Edits to a minibinder against a TfoX N-terminal domain-containing protein

The target is an archaeal TfoX N-terminal domain-containing protein, possibly a single domain of it.

Target sequence: MILDQRAISLADLGLAVDILSDVKAKKMFGANAFAHQNKVFCMVAKTGEMVFKFDVQEVYDRMVTDFEAKPWSPTKRSFGNWLELPKTYCDDQDIILEWAALAHGSI

Starting binder, 93 residues: NENEIWTEEEALNFAKILEERVEKIEKKIAKAPPRGKVRVLLAQIRFLLRQIRALLAEVKRKAKAGQPVQKPPKQILALYMQVHRLYREVRAQ

A model of the two together, with the target as the first chain:
Amino acid sequence: MILDQRAISLADLGLAVDILSDVKAKKMFGANAFAHQNKVFCMVAKTGEMVFKFDVQEVYDRMVTDFEAKPWSPTKRSFGNWLELPKTYCDDQDIILEWAALAHGSI
Amino acid sequence: NENEIWTEEEALNFAKILEERVEKIEKKIAKAPPRGKVRVLLAQIRFLLRQIRALLAEVKRKAKAGQPVQKPPKQILALYMQVHRLYREVRAQ
Repeated sequence: MILDQRAISLADLGLAVDILSDVKAKKMFGANAFAHQNKVFCMVAKTGEMVFKFDVQEVYDRMVTDFEAKPWSPTKRSFGNWLELPKTYCDDQDIILEWAALAHGSI
Repeated sequence: NENEIWTEEEALNFAKILEERVEKIEKKIAKAPPRGKVRVLLAQIRFLLRQIRALLAEVKRKAKAGQPVQKPPKQILALYMQVHRLYREVRAQ
């Protein structure tokens, strides 16, 4: 992933989380993350992907099915309940907002 | 780092991606009927989009000339975010 793409992804994610309640920005080992109630629910990873945590299994499964989303796997195995927003949707502010709101609401 | 300088490839890729975002917004607003408060909001959005395009053209010119381009270009990103906020207002009408 190219470093300049992360700045645009962060602006796009920032726009989405800006309308959600009680959100704080956090930096996590080079990643730019957002937290609600001290729980990180979305971020732009070091490698540039936009990733969201869905702690309600029904929501997680729906996002996998409806968007063909894949578990976020920054190593050789997946990381918790994190899904990567597919690249085909990363320019769609409505979808980014939907994902951010659902992840936020899963806390 | 806020003072980091982009390579030519990074600057051109940033400009390409953001131009694609701008084109998508331009297409969406071209379909909006220009009446009432929407007319004023659309004029504001078009003005900001013109500014973004001018700044991106300068980024590309500097990058191709080997001149320093600082990252992230905060002015361009601030304008881009403002366009989206105004567009949300258009949709709320």

All structures here are computer models, and the effects on binding are predicted by scoring those models rather than measured.

The first candidate carries L18→Q in the binder's first helix, where the leucine rests against target I8. It scores far below the starting design, which remains the incumbent. The variant cannot be placed reliably on the target, probably because a polar amide is a poor substitute in the hydrophobic cluster around I8.

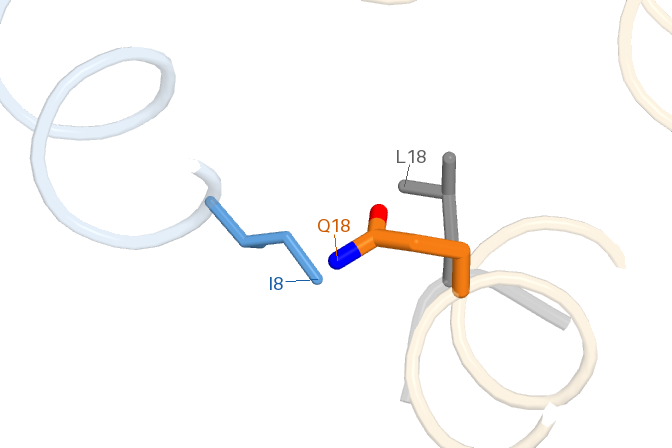
Binder edit L18→Q overlaid on the earlier pose beside target I8, with the old side chain gray, the new one orange and target residues blue. Dashes in these pictures mark polar contacts in a single prediction; only those that persist from model to model count as bonds in the text.

The next candidate combines K71→E and M81→I in the third helix. K71 has no lasting contact with the target, while M81 lies against target A11 and L15. The pair is predicted to be helpful, and both edits enter the incumbent. I81 keeps the same partners and E71 stays off the interface, while binder E4 gains target L3 and binder W6 gains target L3 and A7. These distant contacts may contribute, but neither edit can be credited alone.

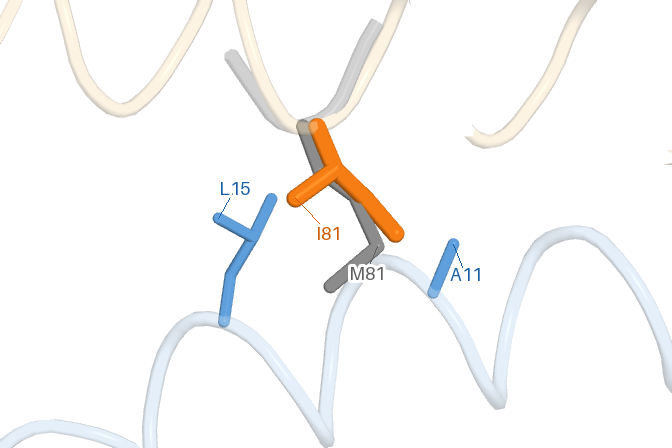
Binder edit M81→I with target A11 and L15.

R21→W and H84→M are tested together. Binder R21 forms a salt bridge with target D12 and touches D91, and binder H84 meets target L15. Predicted affinity is much lower, and no dependable bound arrangement emerges. Removing a positive charge from an acidic patch is a plausible cause, although the methionine may share the responsibility.

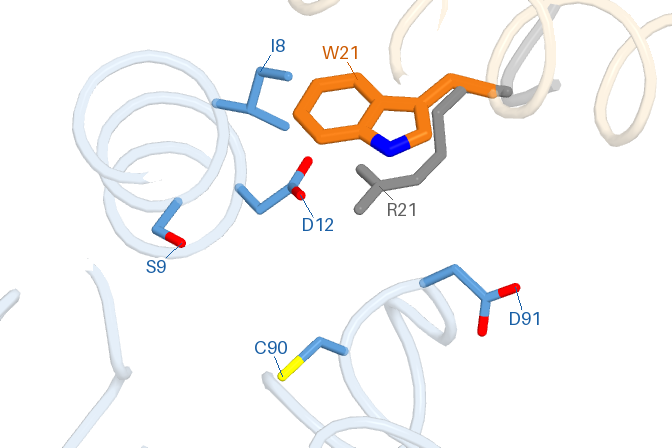
Binder edit R21→W overlaid on the earlier pose, near target I8, D12 and D91.

E10→Y and N13→R alter the binder where it meets the start of the target chain. E10 touches target M1, L3 and D4 and hydrogen-bonds to the L3 backbone, while N13 touches target M1 and hydrogen-bonds to D4. This candidate is far inferior by the score. Both new side chains contact target Q5 instead, with Y10 making a backbone hydrogen bond there, and binder E4 and W6 lose contacts too. The larger residues appear to disrupt the hold on the target's N-terminus.

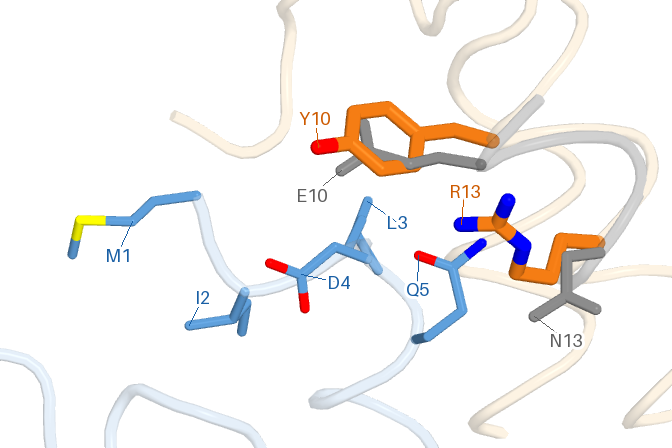
Binder edits E10→Y and N13→R with target M1 through Q5.

Another candidate pairs K37→I, at a second-helix position away from the interface, with R91→K, where the binder arginine forms a salt bridge with target D94. The combination is expected to hurt and is dropped. K91 keeps the bridge and I37 makes no regular contact, but binder E10 loses its hydrogen bond to the target L3 backbone. The local contacts do not explain that distant loss.

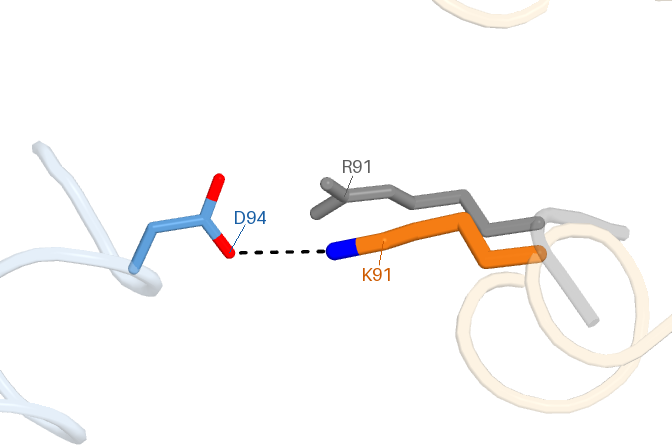
Binder edit R91→K with target D94.

I81→Q replaces the binder isoleucine that sits against target A11 and L15. The candidate scores above the incumbent and takes its place. Glutamine retains both partners and adds a hydrogen bond to the A11 backbone, so it probably suits a spot offering both nonpolar surface and a polar backbone group. Elsewhere, binder E10 gains a bond to the target I2 backbone and binder L77 reaches target A11, while binder Y80 loses its packing against target A11 and D12.

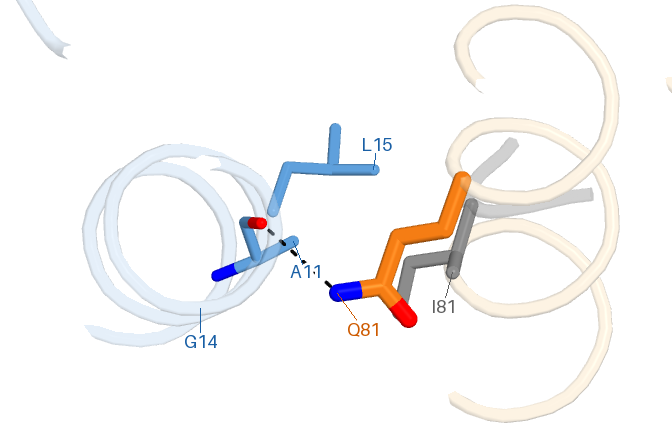
Binder edit I81→Q with target A11, G14 and L15.

Q81→R and R88→L change the binder residues that hydrogen-bond to the backbone of target A11 and L15, respectively. Together they are predicted to be very harmful, and the modelled binding position becomes uncertain. Leucine's side chain cannot hydrogen-bond, and arginine may be too large for position 81, so either edit could be responsible.

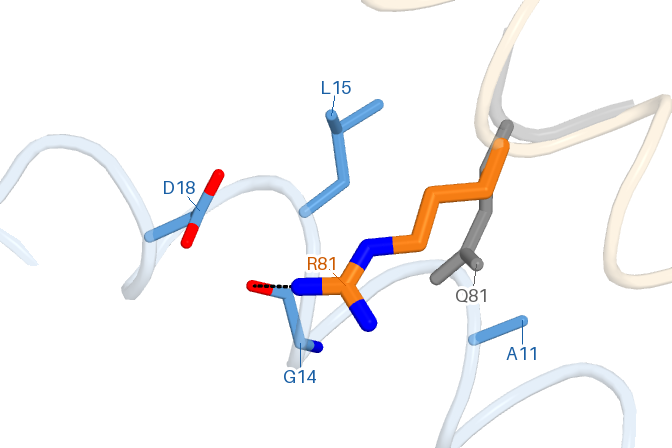
Binder edit Q81→R with target A11, G14, L15 and D18.

In the first helix, I17→Y and K24→Y replace a hydrophobic contact with target I8 and a salt bridge with target D91. Predicted affinity falls far below the incumbent's, with no trustworthy model of the complex. A ring at position 17 may crowd I8, and tyrosine at position 24 cannot supply the lost charge.

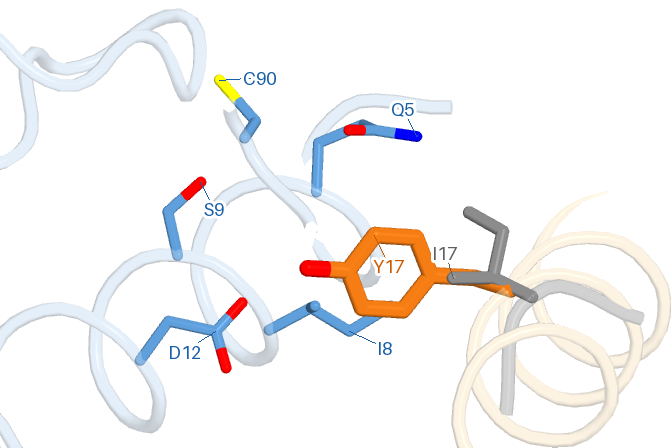
Binder edit I17→Y overlaid on the earlier pose, near target Q5, I8 and D12.

P73→V changes a third-helix proline that makes no consistent contact with the target. The edit is expected to help, and this candidate becomes the incumbent. V73 also stays clear of the target, but binder Y80 recovers its packing against target A11 and D12, while binder F14 loses touch with target D4. The effect is presumably indirect: valine restores a backbone NH that proline lacks, which may adjust how the helix sits.

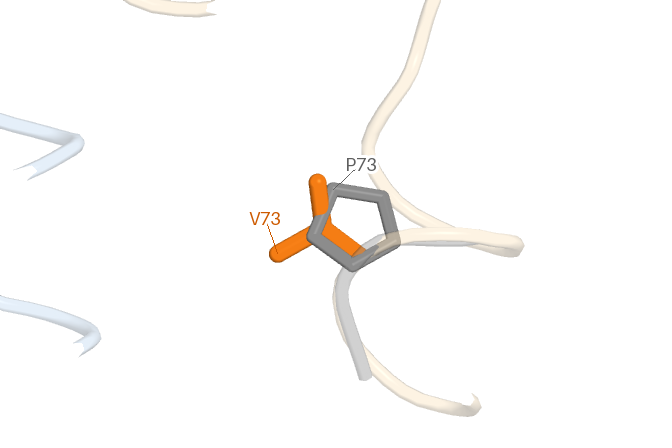
Binder edit P73→V, with no target residue near enough to draw.

W6→K and Q81→K are then applied together. Binder W6, in a loop, covers target L3, D4 and A7, and binder Q81 has its hydrogen bond to target A11. By the score, the result is much inferior. K6 leaves the interface, and K81 still touches target A11 and L15 but lacks the hydrogen bond. Binder E4 and E10 also lose contacts at the target's N-terminus. Losing the broad aromatic surface, the backbone bond or both could account for the drop.

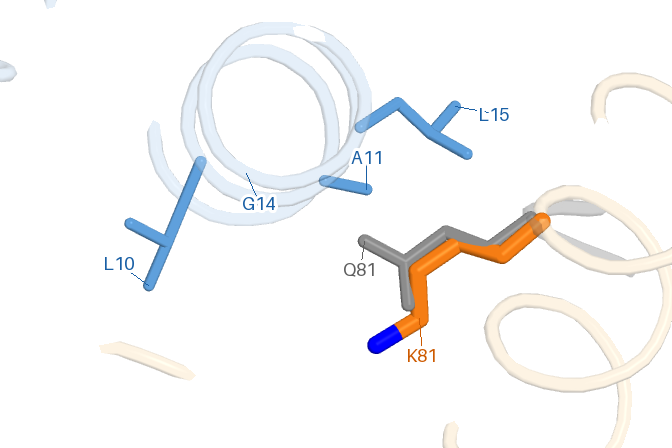
Binder edit Q81→K with target L10, A11, G14 and L15.

N13→L and R88→H affect opposite ends of the interface. Binder N13 touches target M1 and hydrogen-bonds to D4, and binder R88 bonds to the target L15 backbone. The candidate scores well below the incumbent, and its placement on the target is unreliable. Leucine cannot replace the asparagine's bond, and histidine may be too short to replace the arginine's.

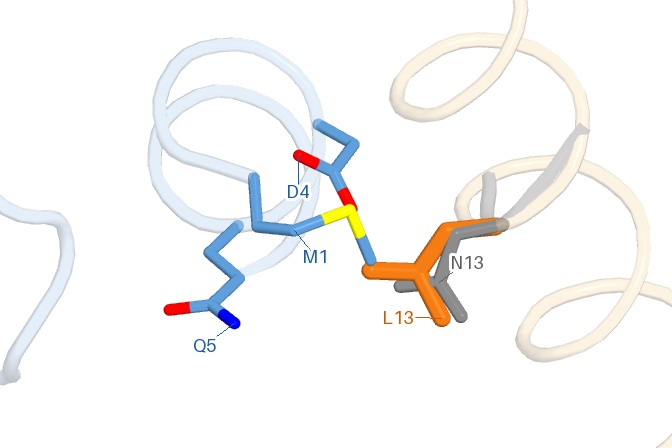
Binder edit N13→L overlaid on the earlier pose, near target M1, D4 and Q5.

E10→Q removes a binder charge that lies close to the like charge of target D4. In the incumbent, this glutamate hydrogen-bonds to the backbone of target M1, I2 and L3. The edit is predicted to be harmful. Q10 still touches target M1, L3 and D4, but the backbone bonds disappear. A carboxylate is a strong acceptor for backbone NH groups, and that advantage seems to outweigh the repulsion from D4.

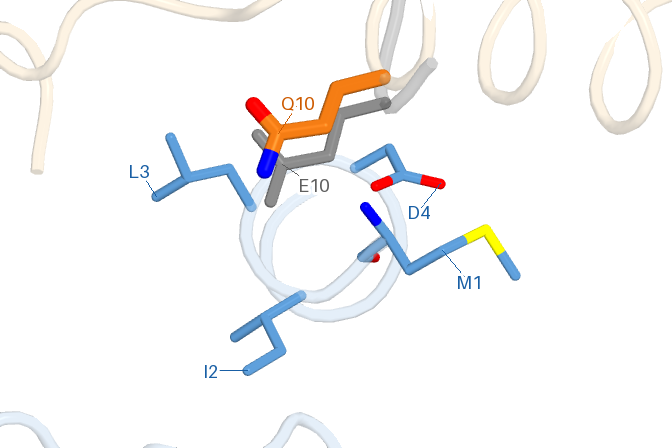
Binder edit E10→Q with target M1, I2, L3 and D4.

E9→K reverses the charge of the neighboring binder residue, which touches target M1. The edit is predicted to be harmless but offers no gain, so the incumbent stands. K9 gives up the M1 contact, and binder H84 picks up target Q93. The contact at position 9 appears to be peripheral.

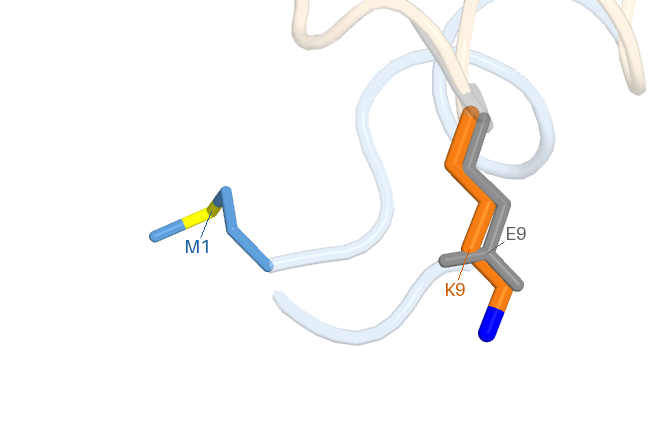
Binder edit E9→K with target M1.

E23→K, at a binder position off the interface, is combined with R91→K, at the salt bridge to target D94. Predicted affinity is about the same, and the edits are not kept. K23 remains out of contact, and K91 again preserves the bridge. Either positive residue thus seems acceptable at position 91, which points toward K37→I as the source of the earlier decline, although neither edit is tested alone.

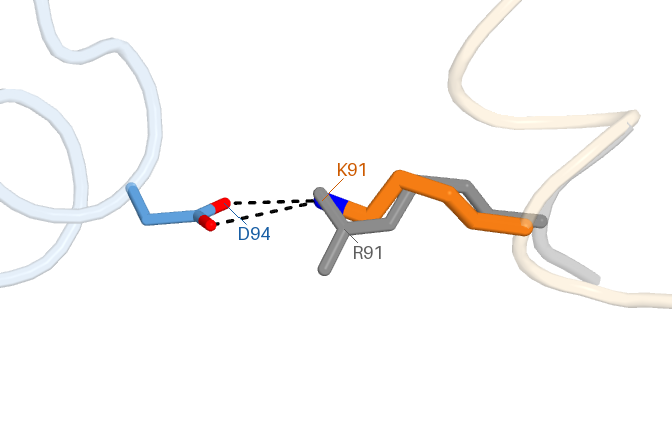
Binder edit R91→K with target D94.

F14→I substitutes a smaller, branched side chain for the binder ring that lies against target I8. This candidate scores far below the incumbent. I14 touches target I8 and D4, and binder L77 also reaches I8, but binder E4, W6 and E10 lose contact with target L3, A7 and M1, respectively. Hydrophobicity alone seems insufficient, and the ring's size and shape may keep the surrounding interface aligned.

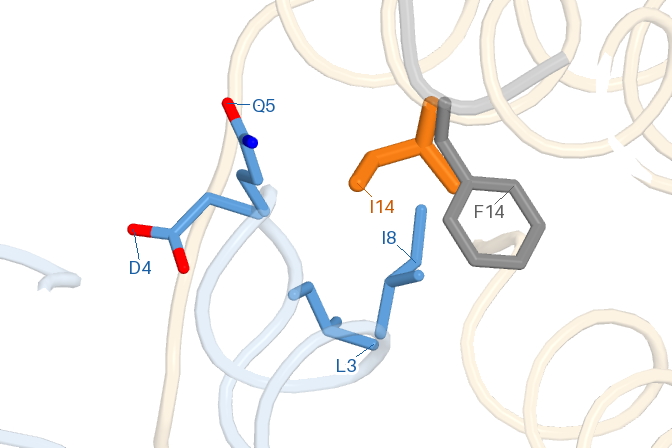
Binder edit F14→I with target L3, D4, Q5 and I8.

L77→K and R85→K both lie in the binder's third helix, where L77 contacts target A7 and A11 and R85 forms a salt bridge with target D18. The pair is expected to hurt severely and yields no convincing bound model. A charge against the two alanines is the likelier problem, though the shorter lysine at position 85 may also contribute.

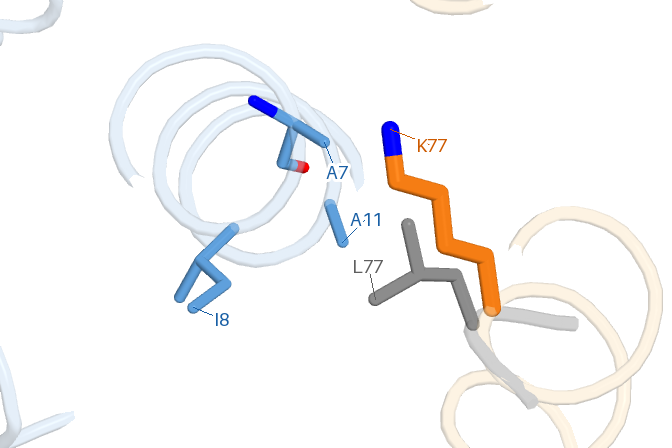
Binder edit L77→K overlaid on the earlier pose, near target A7, I8 and A11.

The best design overall is the incumbent established by P73→V, which differs from the start by K71→E, P73→V and M81→Q. It scores far above the starting design, and its interface is modelled with confidence.

Final binder: NENEIWTEEEALNFAKILEERVEKIEKKIAKAPPRGKVRVLLAQIRFLLRQIRALLAEVKRKAKAGQPVQEPVKQILALYQQVHRLYREVRAQ

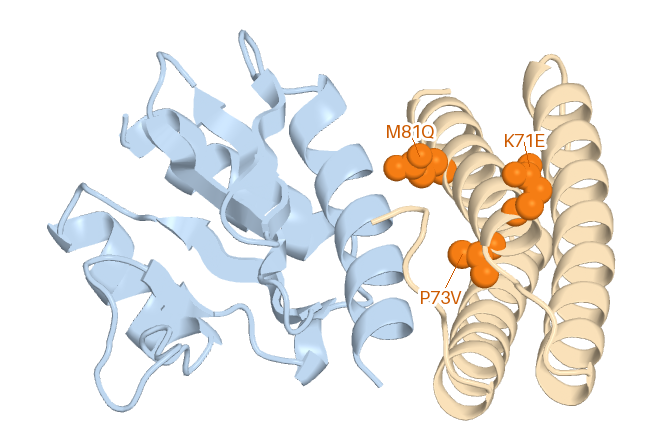
The final complex, with the target pale blue, the binder pale orange and side chains that differ from the start as orange spheres.

The predictions favor a binder that surrounds target I8 with hydrophobic residues F14, I17 and L18 and covers target A7 and A11 with L77. At the target's N-terminus, they favor a carboxylate at binder position 10 to bond to the backbone, supported by aromatic W6 and polar N13. Along the binder's third helix, glutamine is the preferred residue tried at position 81, combining packing with a bond to the target A11 backbone, while Y80 bonds to target D12 and H84 and R88 engage target L15. Positive residues at binder positions 21, 24, 85 and 91 match target D12, D91, D18 and D94, respectively. Away from the interface, valine is favored over proline at binder position 73.

The clearest changes to avoid, because each is predicted to hurt on its own, are a polar glutamine at binder position 18, isoleucine in place of the ring at 14 and neutralization of E10. Paired edits argue less specifically against removing the salt bridges or backbone hydrogen bonds, losing W6, or placing a charge at position 77. Binder positions 9, 23 and 91 appear to tolerate lysine, with no predicted benefit.